# Editing a minibinder against a Nocardiaceae barstar-domain protein

The target is a barstar (barnase inhibitor) domain-containing protein from Nocardiaceae.

Target sequence: MSDSSTVSVAQWLDPSSDVASVALQSDPAVADDLARELRGENFVVRVVRGENMRTTVQVFDEFAAAFQFPSYFGRNKDAFDDVMRDLDDVLGLGAGYVIVIRGAGSLLSEQQDQLEWFRETMDFYTEEWEPVVFRTVYQFGAEDLTAHGEDLVELDYPGTTPLH

Starting binder sequence: SDYKRLVREIIELLQQSPDIDVEKVKEKIEEVLEKLKKIGDNKKARRVLKWLLVFIMNNSEIDDAEEEIIKFIERQIEKIDEQ

Structure prediction before any mutation:
Amino acid sequence: MSDSSTVSVAQWLDPSSDVASVALQSDPAVADDLARELRGENFVVRVVRGENMRTTVQVFDEFAAAFQFPSYFGRNKDAFDDVMRDLDDVLGLGAGYVIVIRGAGSLLSEQQDQLEWFRETMDFYTEEWEPVVFRTVYQFGAEDLTAHGEDLVELDYPGTTPLH
Amino acid sequence: SDYKRLVREIIELLQQSPDIDVEKVKEKIEEVLEKLKKIGDNKKARRVLKWLLVFIMNNSEIDDAEEEIIKFIERQIEKIDEQ
């Protein structure tokens, strides 16, 4: 049973899309290319690095740096939810928000029981921000996808290498 | 939710440029704001209005109908900010 399904960038970012989160199976540089392209299309794009997010506290620290969280940020899930609901006060409001998880194979690798929390939380923010577009892309190297992202829809983008 | 469907309808009306039904757009915006007021979510109301401004202003040329709608939205934001 192949669970490789694929969406284009346009389908994924459409405000009516049912697909909040996608996998990008590629070299990490392709995630940088995607971020650059989307910034050129008036999206507010933030890149966070999985190798810096092996624990939940590290997730909070990496996001705080990438999203310019206030200095009083409490480094806990409730504080995280508060600031992630308030992105437009600091980052402004473009066509939408795109979170690029570069090197997602390392995401929460030292707290794997928290991976479900992270994915559910990003999808919750997609619903919370509607109708403003909020989307998450998880970049995986080829050998990481089957272990970490096989349940995600794949993004069709130049430089990707489908597993199947 | 009811207001998300109304926002999609607003987007569809705005895409009828240059034949935008300005009064119908204003009515739909007011309906969105009324629904968001009922649930006490002024922050989301302000956010939706600002996002609609970004959506309209993303065009390189703004016609008279779009300019009128922009002014209407700006007035609605001011009303929220005065609360």

All structures and binding effects described here are predicted by computation, and none has been measured in a laboratory.

## The charged contacts

Candidate 1. The starting binder is the first baseline. Its K4, on helix 1, forms a salt bridge with target E130, and its K43, on helix 3, forms one with target D86. What do K4H and K43L do together?

Prediction: Computed binding goes down sharply, and no reliable bound arrangement emerges. Histidine is mostly neutral and leucine is uncharged, so lost attraction to the target's acids is the likely cause, although neither edit is tested alone.

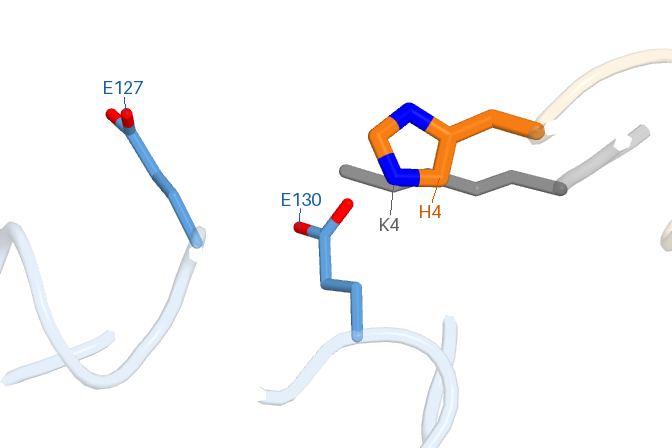
K4H is shown near target E127 and E130, with the old side chain in gray, the new one in orange and target residues in blue. Throughout, dashed lines are the polar contacts of just the one model drawn; only those that persist from model to model count as bonds in the text.

Candidate 2. Binder Y3 grazes target E130, K43 pairs with target D86, and V54 rests on target G94. How does the combination of Y3K, K43E and V54W fare?

Prediction: It underperforms badly in silico, again without a dependable complex. Glutamate at 43 probably repels D86, and tryptophan may be too bulky beside G94. The starting design remains the baseline.

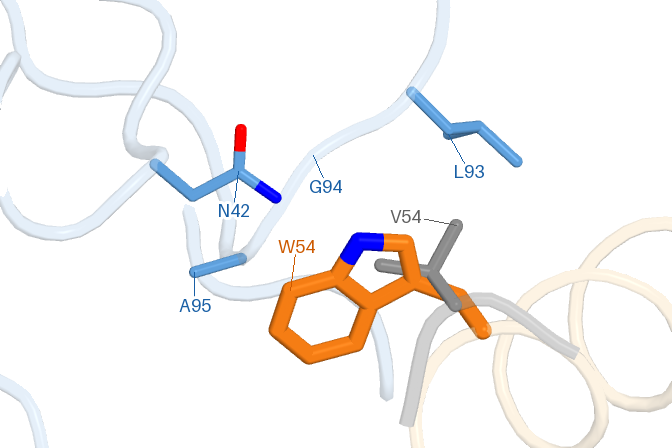
V54W is shown with target N42, L93, G94 and A95.

## The proline surface and the neighboring loop

Candidate 3. Binder R8, on helix 1, has no lasting contact with the target. What follows from R8Y?

Prediction: The edit is predicted to boost binding, and this candidate becomes the baseline. Y8 lies against target P15, S16 and P131 and hydrogen-bonds to the backbone of P15. Proline rings offer nonpolar surface, which an aromatic ring probably covers better than a flexible, charged arginine.

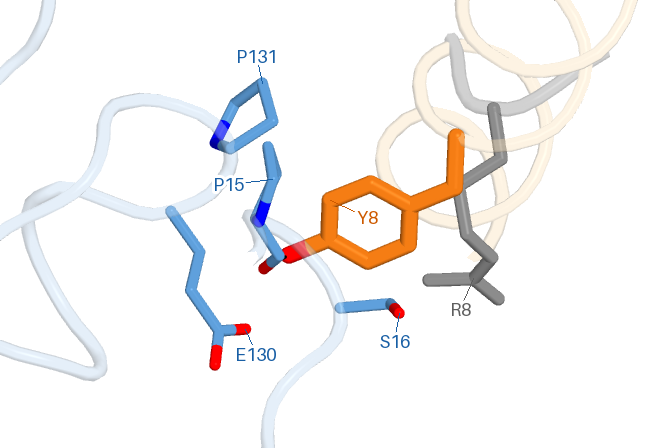
R8Y is shown with target P15, S16, E130 and P131.

Candidate 4. Binder V7 sits against target P131, and V54 against target G94. What is the effect of V7T with V54A?

Prediction: The predicted effect is negative, so both valines stay. T7 and A54 keep the same partners, and binder R47 even adds contact with target L93. The partners alone do not explain the drop, but a more polar residue at 7 or a smaller one at 54 may bury less nonpolar surface.

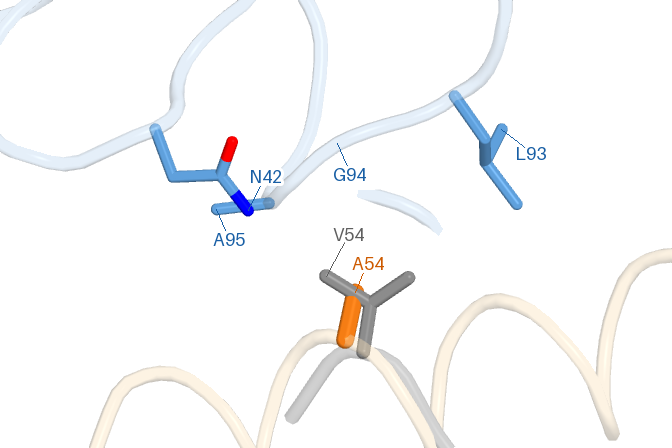
V54A is shown with target N42, L93, G94 and A95.

Candidate 5. Binder Y3 lightly brushes target E130 and P131, while V48, on helix 3, leans on P131. How do Y3I and V48Y compare with the baseline?

Prediction: The pair is disfavored by the calculation and dropped. I3 only skims P131, and Y48 rests on it. Binder K4 gains contact with target S16 and a hydrogen bond to the backbone of S17, but binder Y8 loses its hold on P15 and P131. The added ring at 48 may crowd Y8 off the prolines.

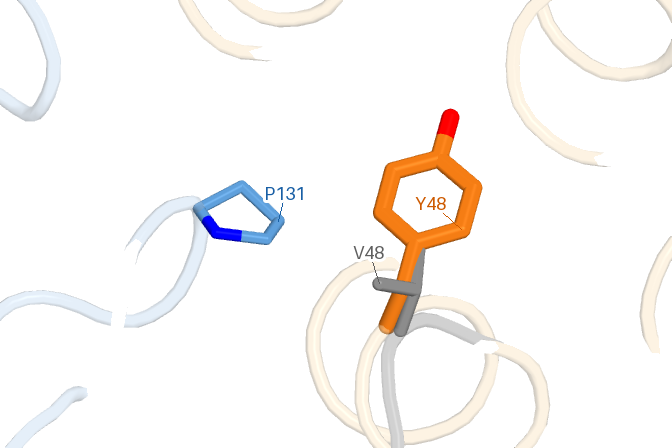
V48Y is shown beside target P131.

Candidate 6. Binder Y8 covers target P15, S16 and P131, and K43 pairs with target D86 and D89. Binder R47 forms salt bridges with target D86 and D88, hydrogen-bonds to the R85 backbone and lies against W129 and V132. What happens with Y8F, K43A and R47E?

Prediction: Computed binding falls steeply, no credible pose is found, and the baseline stands. Removing one positive charge and reversing another beside a cluster of aspartates is the likeliest cause. Y8F also removes the hydroxyl, but its share cannot be separated.

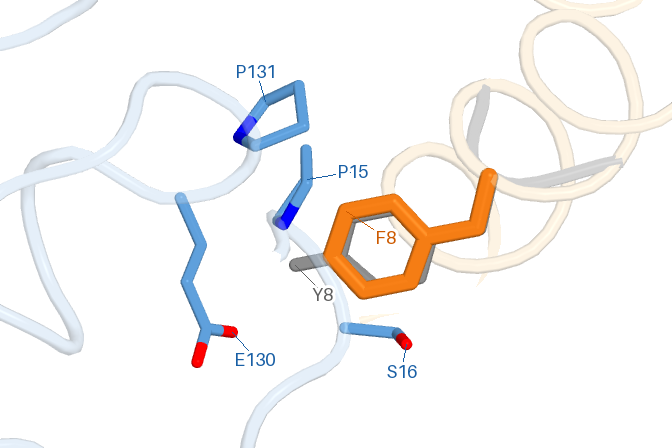
Y8F, overlaid on the baseline's pose, is shown with target P15, S16, E130 and P131.

Candidate 7. Binder Y8 contacts target P15, S16 and P131 and hydrogen-bonds to the P15 backbone. Binder W51, on helix 3, touches target P15, L93, P131 and V132 and hydrogen-bonds to the A95 backbone. What comes of Y8I with W51Y?

Prediction: This candidate outperforms the baseline in silico and replaces it. I8 rests on P15 and S16. Y51 sits against A95 and V132 and hydrogen-bonds to the backbones of A95 and V133, while binder K44 loses a backbone hydrogen bond to target E128. A tyrosine hydroxyl can both donate and accept hydrogen bonds, which may suit this site, though the gain belongs to the pair.

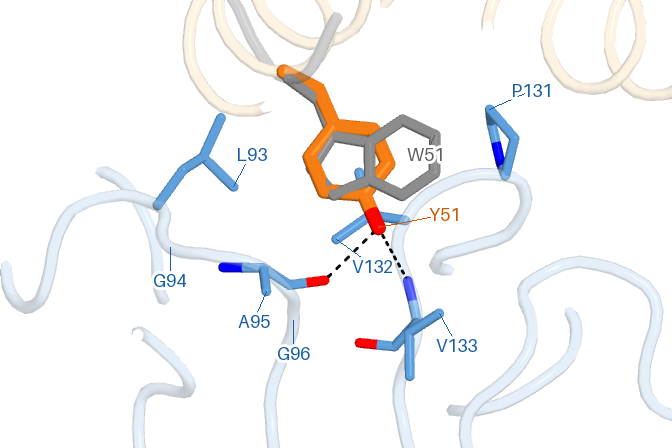
W51Y is shown with target L93, G94, A95, G96, P131, V132 and V133.

Candidate 8. Binder Y3 has only glancing contact with target E130 and P131, V54 lies on target L93 and G94, and F55 has no stable partner on the target. What do Y3W, V54I and F55L do?

Prediction: Computed binding goes up, and all three edits enter the baseline. W3 settles onto P131, I54 keeps L93 and G94, and L55 just reaches target A95. Binder I11 now meets target P15 and binder N58 hydrogen-bonds to target N42, while I8 leaves S16. Fuller nonpolar coverage is a plausible reason, with no single edit isolated.

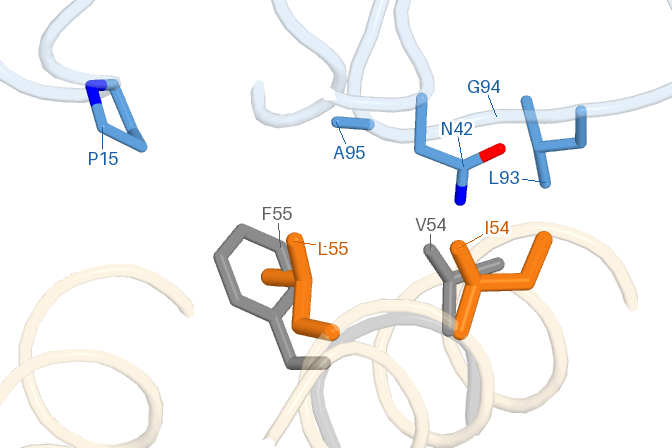
V54I and F55L are shown with target P15, N42, L93, G94 and A95.

## Helix 1, the rim and the positions beyond it

Candidate 9. Binder I8 now rests on target P15 and P131, and K44 makes no sustained target contact. Does the pair I8Y and K44M change anything?

Prediction: Computed binding is essentially unchanged, and the baseline is kept. Y8 covers the same prolines and adds packing and a hydrogen bond with target E130, while M44 stays unengaged. Either isoleucine or tyrosine seems able to serve the prolines, and an exposed hydrogen bond may add little because water competes for it.

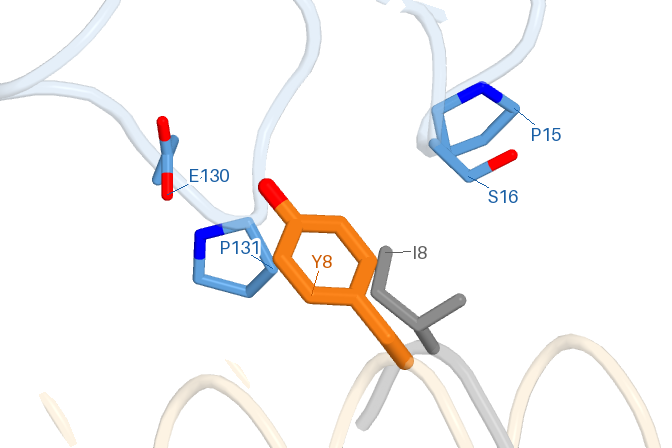
I8Y is shown with target P15, S16, E130 and P131.

Candidate 10. Neither binder I10, on helix 1, nor I56, on helix 3, stays in touch with the target. What is expected from I10V and I56T?

Prediction: The predicted effect is neutral, and neither edit is kept. Both new side chains also lack target partners, which probably explains the tolerance. Binder R47 loses contact with target V132 at no evident cost.

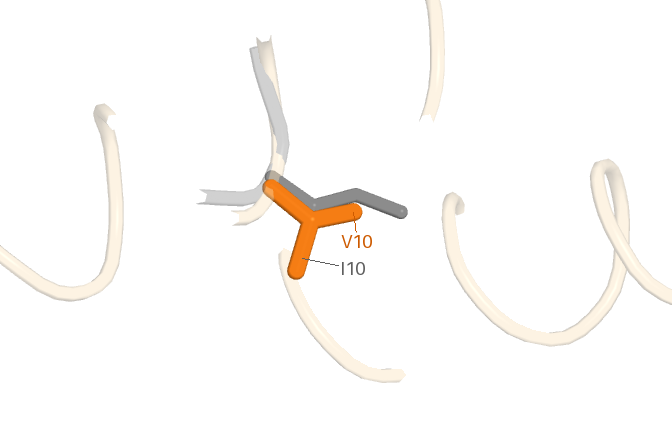
I10V is shown with no target residue near enough to draw.

Candidate 11. Binder I11 lies against target P15. How does I11E fare?

Prediction: The edit is predicted to diminish binding greatly and is discarded. E11 finds no steady partner, and the binder shifts. Binder I8 leaves P15, K43 loses its salt bridge to target D89, and K4 loses its hydrogen bond to the target E127 backbone. New contacts from binder W3 to target E130, and from K44 to the E128 and E130 backbones, do not compensate. Burying a carboxylate against proline is probably too costly.

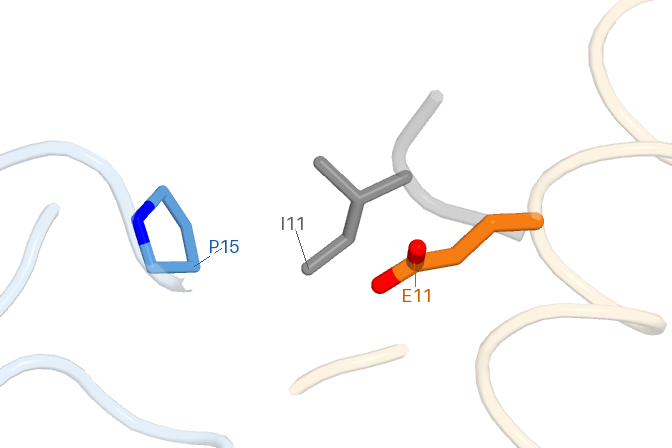
I11E is shown beside target P15.

Candidate 12. In the baseline, binder V48 only grazes target P131. What does V48Q do?

Prediction: The calculation has no clear preference, so valine stays. Q48 makes fuller contact with P131, binder I8 regains target S16, and binder R47 trades target V132 for L93. Position 48 appears peripheral enough to accept a flexible polar side chain.

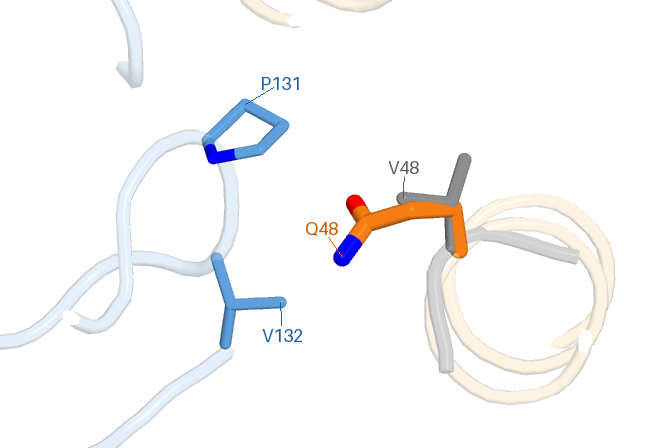
V48Q is shown with target P131 and V132.

Candidate 13. Binder I8 contacts target P15 and P131, V48 skims P131, and A65, on helix 4, has no regular target contact. What results from combining I8Y, V48Q and A65D?

Prediction: The candidate performs about as well as the baseline in silico and is not adopted. Y8 keeps both prolines and hydrogen-bonds to target E130, Q48 rests on P131, and D65 stays unengaged. Binder I11 loses P15, and R47 again swaps V132 for L93, so gains and losses may cancel.

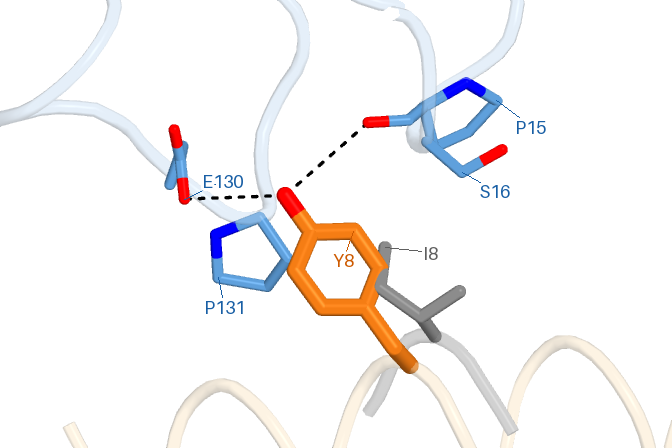
I8Y is shown alongside target P15, S16, E130 and P131.

Candidate 14. Binder I29, on helix 2, and E67, on helix 4, have no persistent target contacts. What about I29A with E67L?

Prediction: Computed binding holds level, and the baseline is retained. Neither new residue engages the target, so the interface probably has little to respond to.

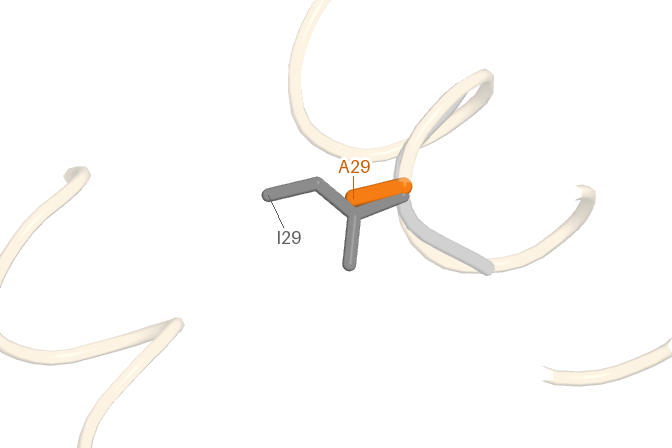
I29A is shown with no target residue within drawing range.

Candidate 15. Binder I8 sits against target P15 and P131. What is the effect of I8Q alone?

Prediction: The edit is disfavored by the calculation, and isoleucine stays. Q8 only brushes target P15, S16 and P131. Like the original arginine, glutamine is flexible and polar at its tip, and probably covers prolines less well than isoleucine or tyrosine.

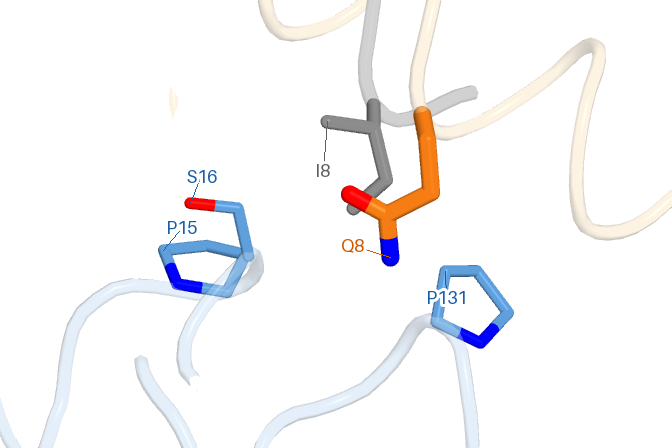
I8Q is shown with target P15, S16 and P131.

## The whole interface

The best design is candidate 8, which differs from the start by Y3W, R8I, W51Y, V54I and F55L. It far outperforms the starting binder in silico, and its interface is predicted with confidence.

Final binder sequence: SDWKRLVIEIIELLQQSPDIDVEKVKEKIEEVLEKLKKIGDNKKARRVLKYLLILIMNNSEIDDAEEEIIKFIERQIEKIDEQ

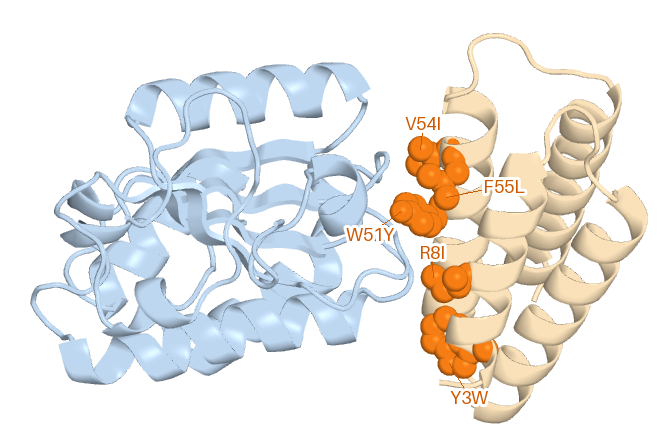
The final complex is shown with the target in pale blue, the binder in pale orange and the side chains that differ from the start as orange spheres.

The predictions favor nonpolar cover for target P15 and P131, supplied by binder W3, V7, I8 and I11. Position 8 accepts isoleucine or tyrosine, while glutamine at 8 and especially glutamate at 11 are disfavored.

They also favor positive charge facing target D86, D88 and D89, supplied by binder K43 and R47, with K4 beside target E127 and E130. Every candidate that replaces K43 loses a reliable pose, though each carries other edits too. Neutral or acidic replacements at these positions are best avoided.

Further along helix 3, the favored design uses Y51 to reach the backbones of target A95 and V133, a medium-sized hydrophobic I54 on target L93 and G94, and N58 to hydrogen-bond with target N42. Alanine or tryptophan at 54 and tyrosine at 48 appear only in disfavored combinations, so they call for caution. Glutamine at 48 and the edits tried at binder positions 10, 29, 44, 56, 65 and 67 leave predicted binding about the same.